# Side-chain preferences of a minibinder against a transglycosylase SLT domain

A tryptophan on one helix of the target, a bacterial transglycosylase SLT domain-containing protein, lay in the middle of the binding site, flanked by a second tryptophan and a loop bearing tyrosine and histidines. A 73-residue minibinder faced this surface with its third and fourth helices. All structures and effects described here came from computational prediction and assessment of the interface, and none was measured.

Target sequence: MNTHRDFSRSGAVSARWRLCALVLGCVAWTSANADCFDKAAAWQHVNPFVLRAIAWQESHYHGDARNLNTNGSVDYGLMQINTVHLPALSRYGIGKDALMSPCKNVYIAAWLLRQQINTYGNTWTAVGSYHSATPALRDQYAHQIEGILRRWHVLRPEGDKTTGGQRSEVAIKDASNVR

Starting binder sequence: MEEQFRKLREHFAGKSPEAEAAVRRLEEKFAAGTLGDEDKEDFEVLARGIQADGARRALRELWEAYQEAYARQ

Computed backbone of the complex, before any changes:
């Protein structure tokens, strides 16, 4: 009288339905309101608050900012990308018009910052080198960005035990701890 | 400046009590003409938290107006 032999097929049906639920869940999560700073940071594996701090320092979020330098070069957009980078960018089909687009400007800046991080590590030297290779200007810029991040409360708290090395690491809080 | 403050209020609604308070303080002081050096801190609170290009533009416009008003004092 015990005929419980056919429930093994229900396992396969359950697996298909769970897969559908997982797909729907993933789609819902990808609809978050991520902006260009978050997307560019994810693309280049850099911290989005560093990108925002650079934009605030460089232009105070002025997406169509243009600044003429004394050497005739021009800084463009949210991240104030210098025309010195146009020859290198042209190899990828990226011209001056991309510098005038706020979102593309941020993506290019993330790529430039990643190159500095690849050279100097995750250090304030890398951050400063985004602005200038000249040591005095580089270090001044790094201090300005560090100051913004400190006022934003996104740097991990620490005493002053960063005195051991020649390079200071950029220590940003987890996104969950910045709220 | 009503449009800029509306965009910022909409952007931060339900996201951050600190940012919501910063928008209200700036709006009140802007209307009263009582802006000063300490109001820079509220601009930085908003600058940290903006996640949309329209709100970012609104903040930039308010920052420019603040700089002009503060510099004349």
């Amino acid at each position: 009288m015990n005929t419980h032999r056919d429930f093994s097929r229900s396992g396969a049906v359950s697996a298909r339905w769970r897969l559908c639920a997982l797909v729907l869940g993933c789609v819902a999560w990808t609809s978050a309101n991520a902006d260009c700073f978050d997307k560019a940071a994810a693309w280049q594996h850099v911290n989005p608050f560093v990108l925002r701090a650079i934009a605030w320092q460089e232009s105070h979020y002025h997406g169509d900012a243009r600044n003429l330098n004394t050497n005739g070069s021009v800084d463009y957009g949210l991240m104030q990308i210098n025309t010195v980078h146009l020859p290198a960018l042209s190899r990828y089909g990226i011209g001056k018009d991309a510098l005038m687009s706020p979102c593309k400007n941020v993506y290019i800046a993330a790529w430039l910052l990643r190159q500095q991080i690849n050279t100097y590590g995750n250090t304030w030297t890398a951050v400063g080198s985004y602005h200038s290779a000249t040591p005095a200007l580089r270090d001044q810029y790094a201090h300005q960005i560090e100051g913004i991040l400190r006022r934003w409360h996104v740097l991990r708290p620490e005493g002053d035990k960063t005195t051991g090395g020649q390079r200071s690491e950029v220590a940003i809080k987890d996104a969950s701890n910045v709220r | 400046m009503e449009e800029q403050f509306r965009k910022l209020r909409e952007h931060f609604a339900g996201k951050s009590p600190e940012a919501e308070a910063a928008v209200r303080r700036l709006e009140e002081k802007f209307a009263a003409g009582t802006l000063g050096d300490e109001d820079k801190e509220d601009f930085e609170v908003l600058a940290r938290g903006i996640q949309a290009d329209g709100a970012r533009r609104a903040l930039r416009e308010l920052w420019e107006a603040y700089q002009e008003a503060y510099a004349r004092q």

In the starting complex, binder residues Phe43, Glu44, Ala47, Leu59 and Trp63 surrounded that central tryptophan, Trp56. Helix 3 also reached the target's Arg151 and Trp152, while helix 4 ran along its His60, Tyr61 and His62. Each round made one mutation in the template, meaning the best design up to that point, and was judged against it.

## The flanks of the aromatic patch

Round 1 made Asp53Ile at the start of binder helix 4, where the aspartate had only grazed target Cys36. The result was a large predicted loss, and the template was kept. The variant could not be placed reliably on the target, and the aspartate's marginal contact did not explain so large an effect.

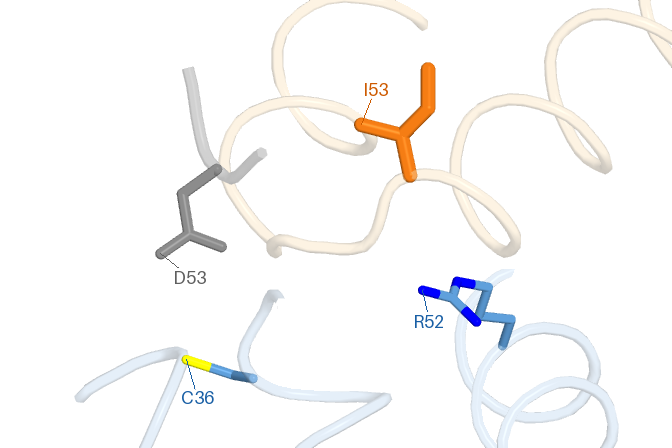
Asp53Ile overlaid on the template's pose, with the old side chain in gray, the new one in orange and target Cys36 and Arg52 in blue. In every panel, a dashed line is a polar contact in that particular model; some don't hold up in repeat predictions, and the text doesn't count them.

In round 2, Trp63Asn replaced a helix 4 tryptophan that had rested against target Trp56 and His60. By the model, this variant was far less likely to bind, and it was set aside. No dependable arrangement of the complex emerged. A small polar amide probably could not cover the two target rings as the broad indole had.

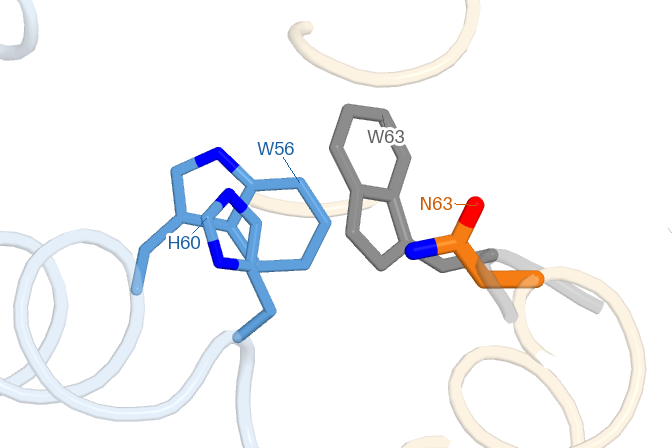
Trp63Asn superimposed on the template's pose, beside target Trp56 and His60.

Round 3 tested Arg48Ala in helix 3. The arginine had lain against target Phe49 and Trp152 and formed a hydrogen bond to the Trp152 backbone. A predicted loss followed, so the arginine stayed. The binder's position became uncertain, plausibly because a methyl group could neither reach the aromatic pair nor donate that hydrogen bond.

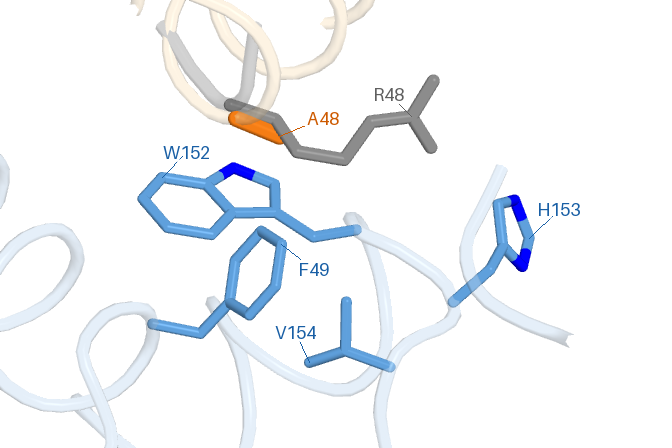
Arg48Ala with target Phe49, Trp152, His153 and Val154.

## The connecting loop and the helices on either side

Round 4 introduced Ala52Ser in the loop between binder helices 3 and 4, where the alanine had made glancing contact with target Asp35. This brought a predicted gain, and the variant became the template. The serine likewise only brushed Asp35, so the contacts offered no explanation. A small polar residue may simply have suited this loop better.

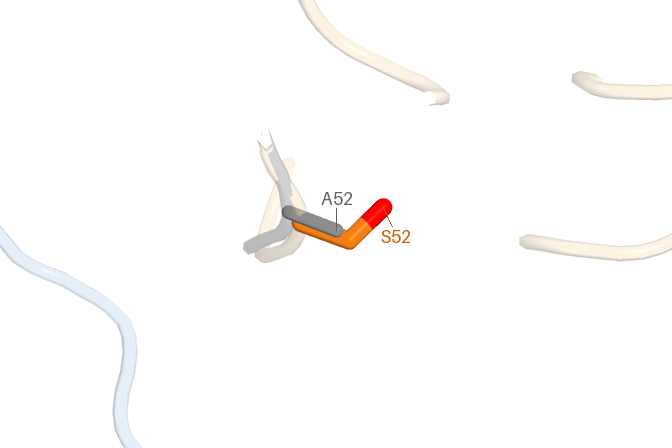
Ala52Ser in the binder, with no target residue near enough to be drawn.

Round 5 made Glu44Gln in helix 3. The glutamate had contacted target Trp56 and Arg151, formed a salt bridge with that arginine, and hydrogen-bonded through its own backbone to target Trp152. The model rated the variant much less likely to bind, and it was dropped. It yielded no trustworthy complex. Because glutamine is close to glutamate in size but neutral, loss of the charge pair was the likely cause.

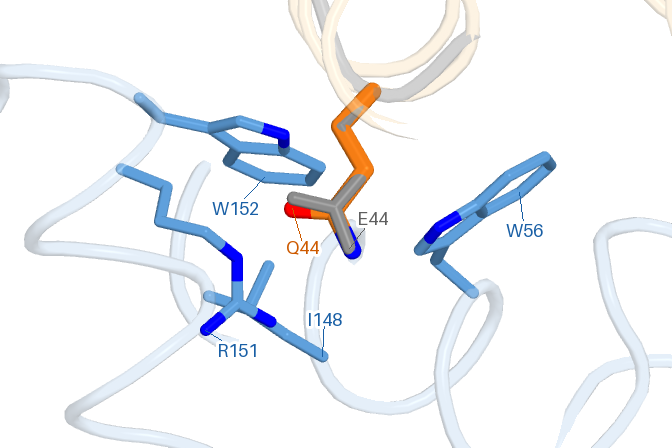
Glu44Gln laid onto the template's pose, among target Trp56, Ile148, Arg151 and Trp152.

In round 6, Arg60Gln altered a helix 4 residue that had leaned on Tyr61 and His62 in the target loop. The predicted loss was large, leaving the template unchanged. With no well-defined binding geometry, the glutamine's contacts could not be read. Its flexible, polar side chain may have been a poor replacement for the arginine against these rings.

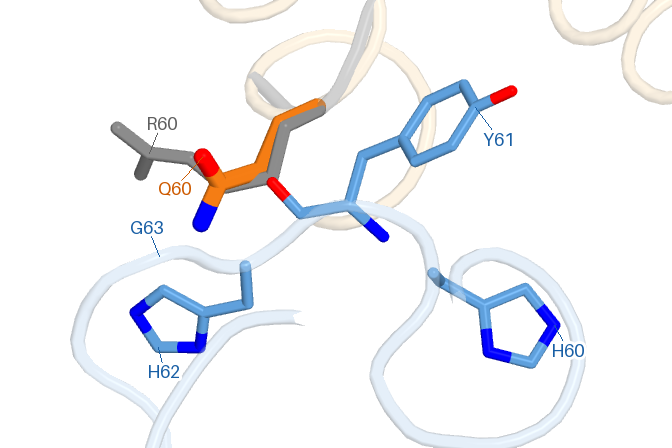
Arg60Gln overlaid on the template's pose, next to target His60, Tyr61, His62 and Gly63.

Round 7 examined Ala47Tyr in helix 3. The alanine had sat against target Trp56 and Tyr61, with its backbone hydrogen-bonded to Tyr61. This variant was far less likely to bind, according to the model, and was not retained. It found no settled position on the target. The space beside the two aromatic residues probably had room for a methyl group but not a phenol ring.

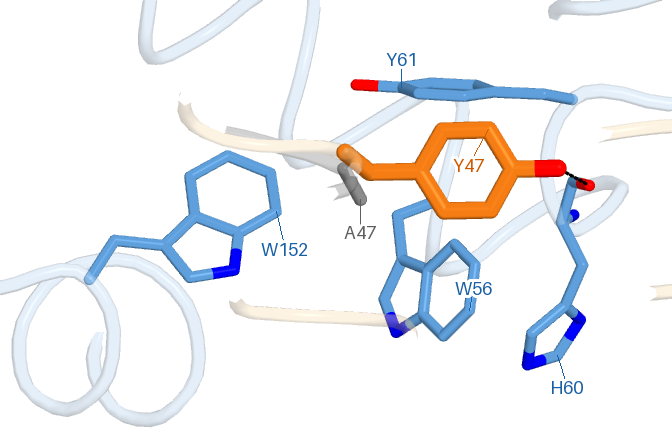
Ala47Tyr with target Trp56, His60, Tyr61 and Trp152.

## The start of helix 4 and the face of helix 3

Round 8 applied Asp53Ile to the template carrying Ser52, in which the aspartate had no consistent contact with the target. The outcome was a predicted gain, and Ile53 was carried forward. The isoleucine lay against target Asn33, and the two backbones formed a hydrogen bond. Elsewhere, binder Glu44 gained packing against target Ile148 and Trp152, and binder Ile50 met target Tyr61. Binder Arg56 lost its contact with target Phe37 but was also no longer close to the like charge of target Arg52.

These changes suggested a modest reseating of the binder. The same mutation had given a large predicted loss in round 1, on a template that differed only at position 52. Its value therefore appeared to depend on the neighboring serine, perhaps through the shape of the loop.

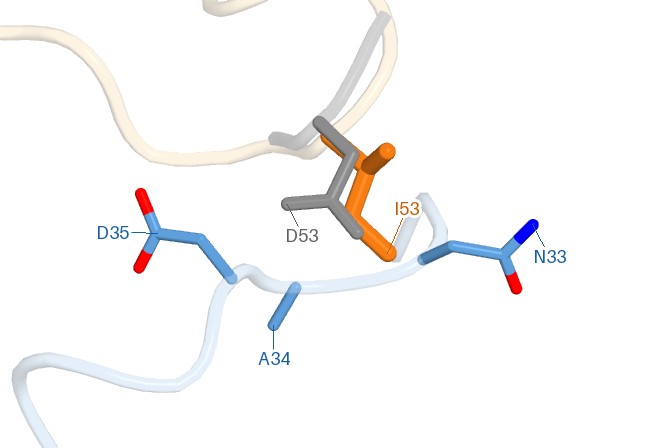
Asp53Ile beside target Asn33, Ala34 and Asp35.

Round 9 made Glu44Gln in the new template. Here the glutamate had touched target Ile148, Arg151 and Trp152, with its salt bridge and backbone hydrogen bond in place. The variant was less likely to bind, by the model, and Glu44 was kept. The glutamine preserved the Ile148 contact and the backbone bond to Trp152, but lost the salt bridge and the other packing. Binder Glu41 paired with Arg151 instead, which may explain why the penalty was milder than in round 5.

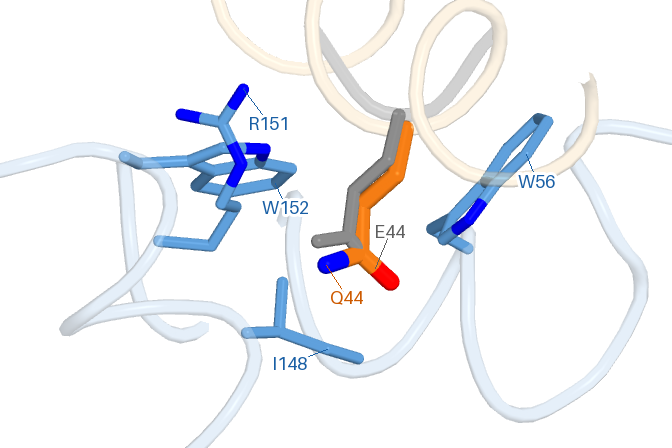
Glu44Gln with target Trp56, Ile148, Arg151 and Trp152.

In round 10, Ala47Glu replaced the binder alanine tucked against target Trp56 and Tyr61. A large predicted loss resulted, and the mutation was discarded. The model gave no reliable placement for the variant. Taken with the tyrosine result, this pointed to a limit on size, probably compounded here by the cost of burying a charge among aromatic rings.

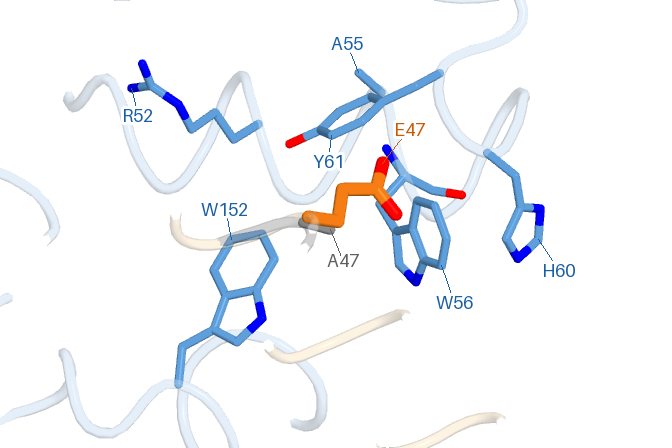
Ala47Glu superimposed on the template's pose, near target Arg52, Trp56, His60, Tyr61 and Trp152.

Round 11 tested Phe43Ile, at a helix 3 position whose ring had packed against target Trp56. The model judged binding much less likely, so the phenylalanine remained. Isoleucine still touched Trp56, while binder Glu44 gained a hydrogen bond to that tryptophan and lost its contact with target Ile148. These small shifts did not fully account for the result, although a branched aliphatic group may have matched the indole less well than a flat ring.

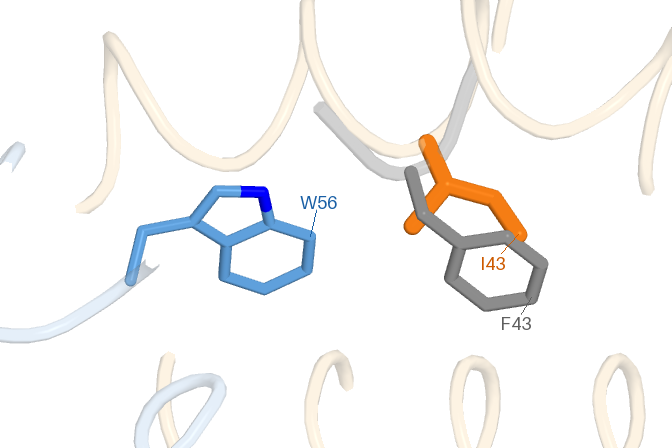
Phe43Ile next to target Trp56.

Round 12 made Glu44Lys, changing the binder residue that had paired with target Arg151 and lain against Ile148 and Trp152. It produced a large predicted loss and was not carried forward. No convincing complex was obtained. Reversing the charge would both remove the salt bridge and set a cation beside the arginine, which was the probable reason.

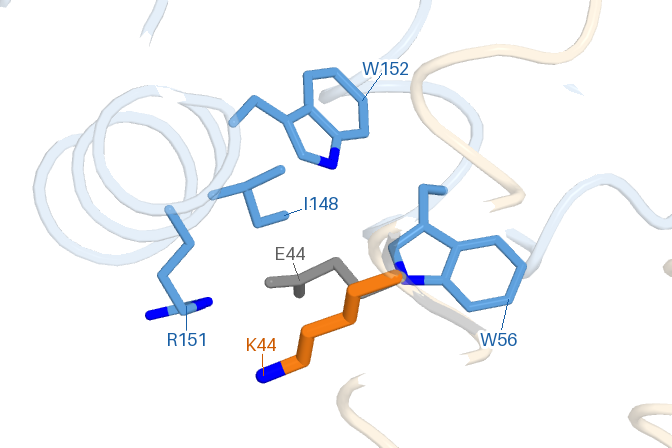
Glu44Lys laid onto the template's pose, with target Trp56, Ile148, Arg151 and Trp152.

## The target's tyrosine loop and tryptophans

Round 13 introduced Arg60Thr in helix 4. In this template, the arginine had rested on target His62 and hydrogen-bonded to it. The predicted gain was large, and the variant became the template. Threonine gave up the hydrogen bond but packed against both Tyr61 and His62 of the target. Its compact, branched side chain may have fitted this loop more snugly than the longer arginine or glutamine. Glutamine had been tested on an earlier template, however, so that comparison was indirect.

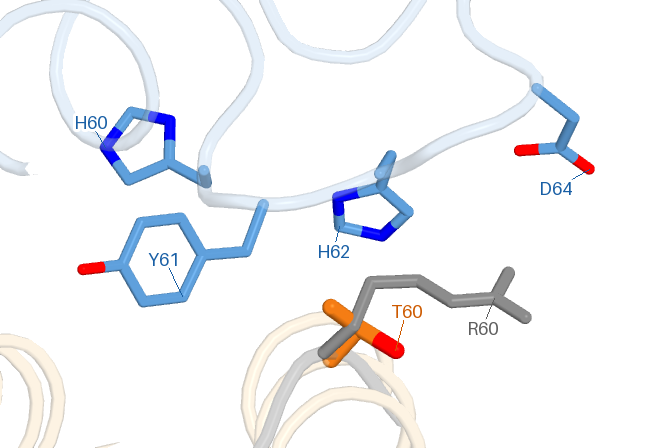
Arg60Thr with target His60, Tyr61, His62 and Asp64.

In round 14, Phe43Trp enlarged the binder ring that had contacted target Trp56. By the model, the variant was far less likely to bind, and the template stood. The new tryptophan only skimmed Trp56, and binder Glu44 lost its contact with target Ile148, as it had with isoleucine at position 43. Aromatic character alone thus seemed insufficient, and the size and shape of the ring probably mattered too.

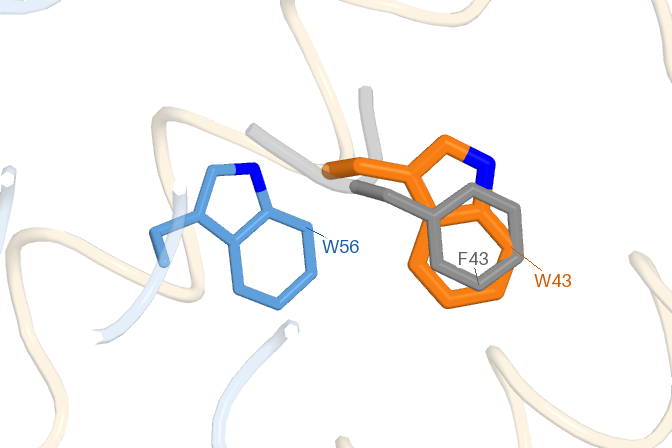
Phe43Trp beside target Trp56.

Round 15 made Phe43Lys, again replacing the phenyl ring that lay on target Trp56. This gave a large predicted loss and was rejected. The binding geometry was left unresolved. Although lysine can interact favorably with an indole, a flexible charged chain apparently could not stand in for the rigid nonpolar surface here.

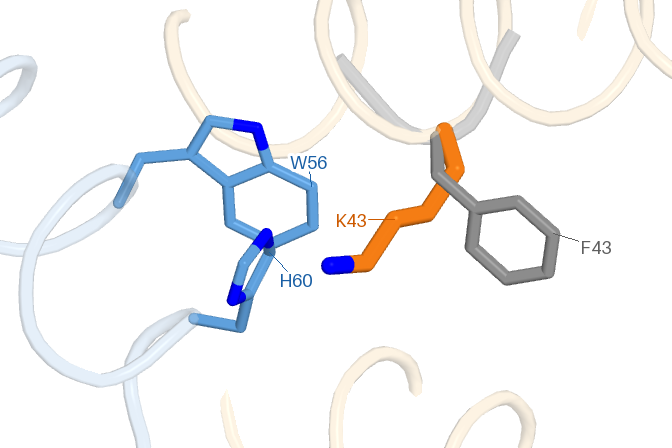
Phe43Lys overlaid on the template's pose, near target Trp56 and His60.

Round 16 tested Glu44Leu. The binder glutamate had touched target Trp56, Ile148 and Trp152 while holding its salt bridge to Arg151 and its backbone bond to Trp152. Binding became much less likely in the model, and the glutamate was retained. The variant could not be positioned with any certainty. Leucine might have suited the nonpolar neighbors, but like glutamine and lysine it lacked the negative charge that this position seemed to need.

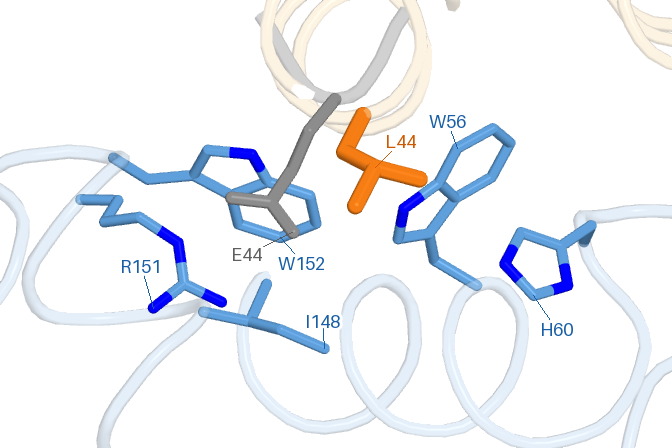
Glu44Leu superimposed on the template's pose, among target Trp56, His60, Ile148, Arg151 and Trp152.

## The whole interface

The best design of the series was the template from round 13, which carried Ala52Ser, Asp53Ile and Arg60Thr. It showed a large predicted gain over the starting binder, and its interface was modelled with confidence.

Final binder sequence: MEEQFRKLREHFAGKSPEAEAAVRRLEEKFAAGTLGDEDKEDFEVLARGIQSIGARRALTELWEAYQEAYARQ

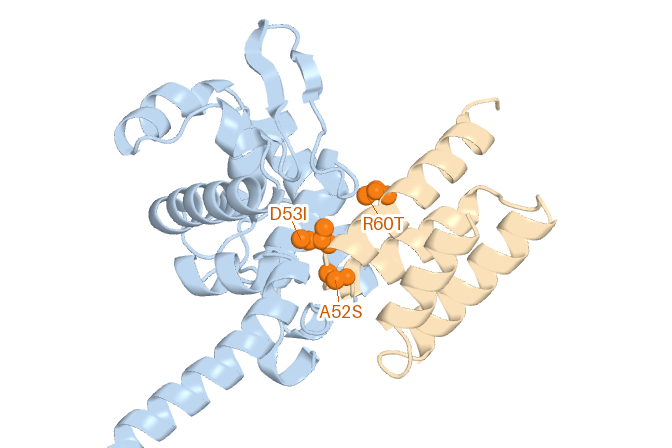
The whole final complex, with the target in pale blue, the binder in pale orange and the side chains changed by Ala52Ser, Asp53Ile and Arg60Thr as orange spheres.

The predictions favored a binder that enclosed target Trp56 with closely fitted side chains: a phenyl ring at position 43, a very small residue at 47 and a broad aromatic at 63. They also favored glutamate at binder position 44, opposite target Arg151, and arginine at 48, reaching target Phe49 and Trp152. Binder Ile50, Gln51, Arg56, Leu59 and Glu64 made further contacts but were never varied.

At the edges, the preferred residues were a compact threonine at binder position 60, against target Tyr61 and His62, and serine at 52 with isoleucine at 53, both against target Asn33 in the final complex. The predictions argued against adding bulk at 47, removing or reversing the charge at 44, and replacing Phe43 with an aliphatic, charged or larger aromatic side chain. They likewise disfavored shortening Arg48 or Trp63, placing glutamine at 60, and introducing Ile53 without the serine beside it.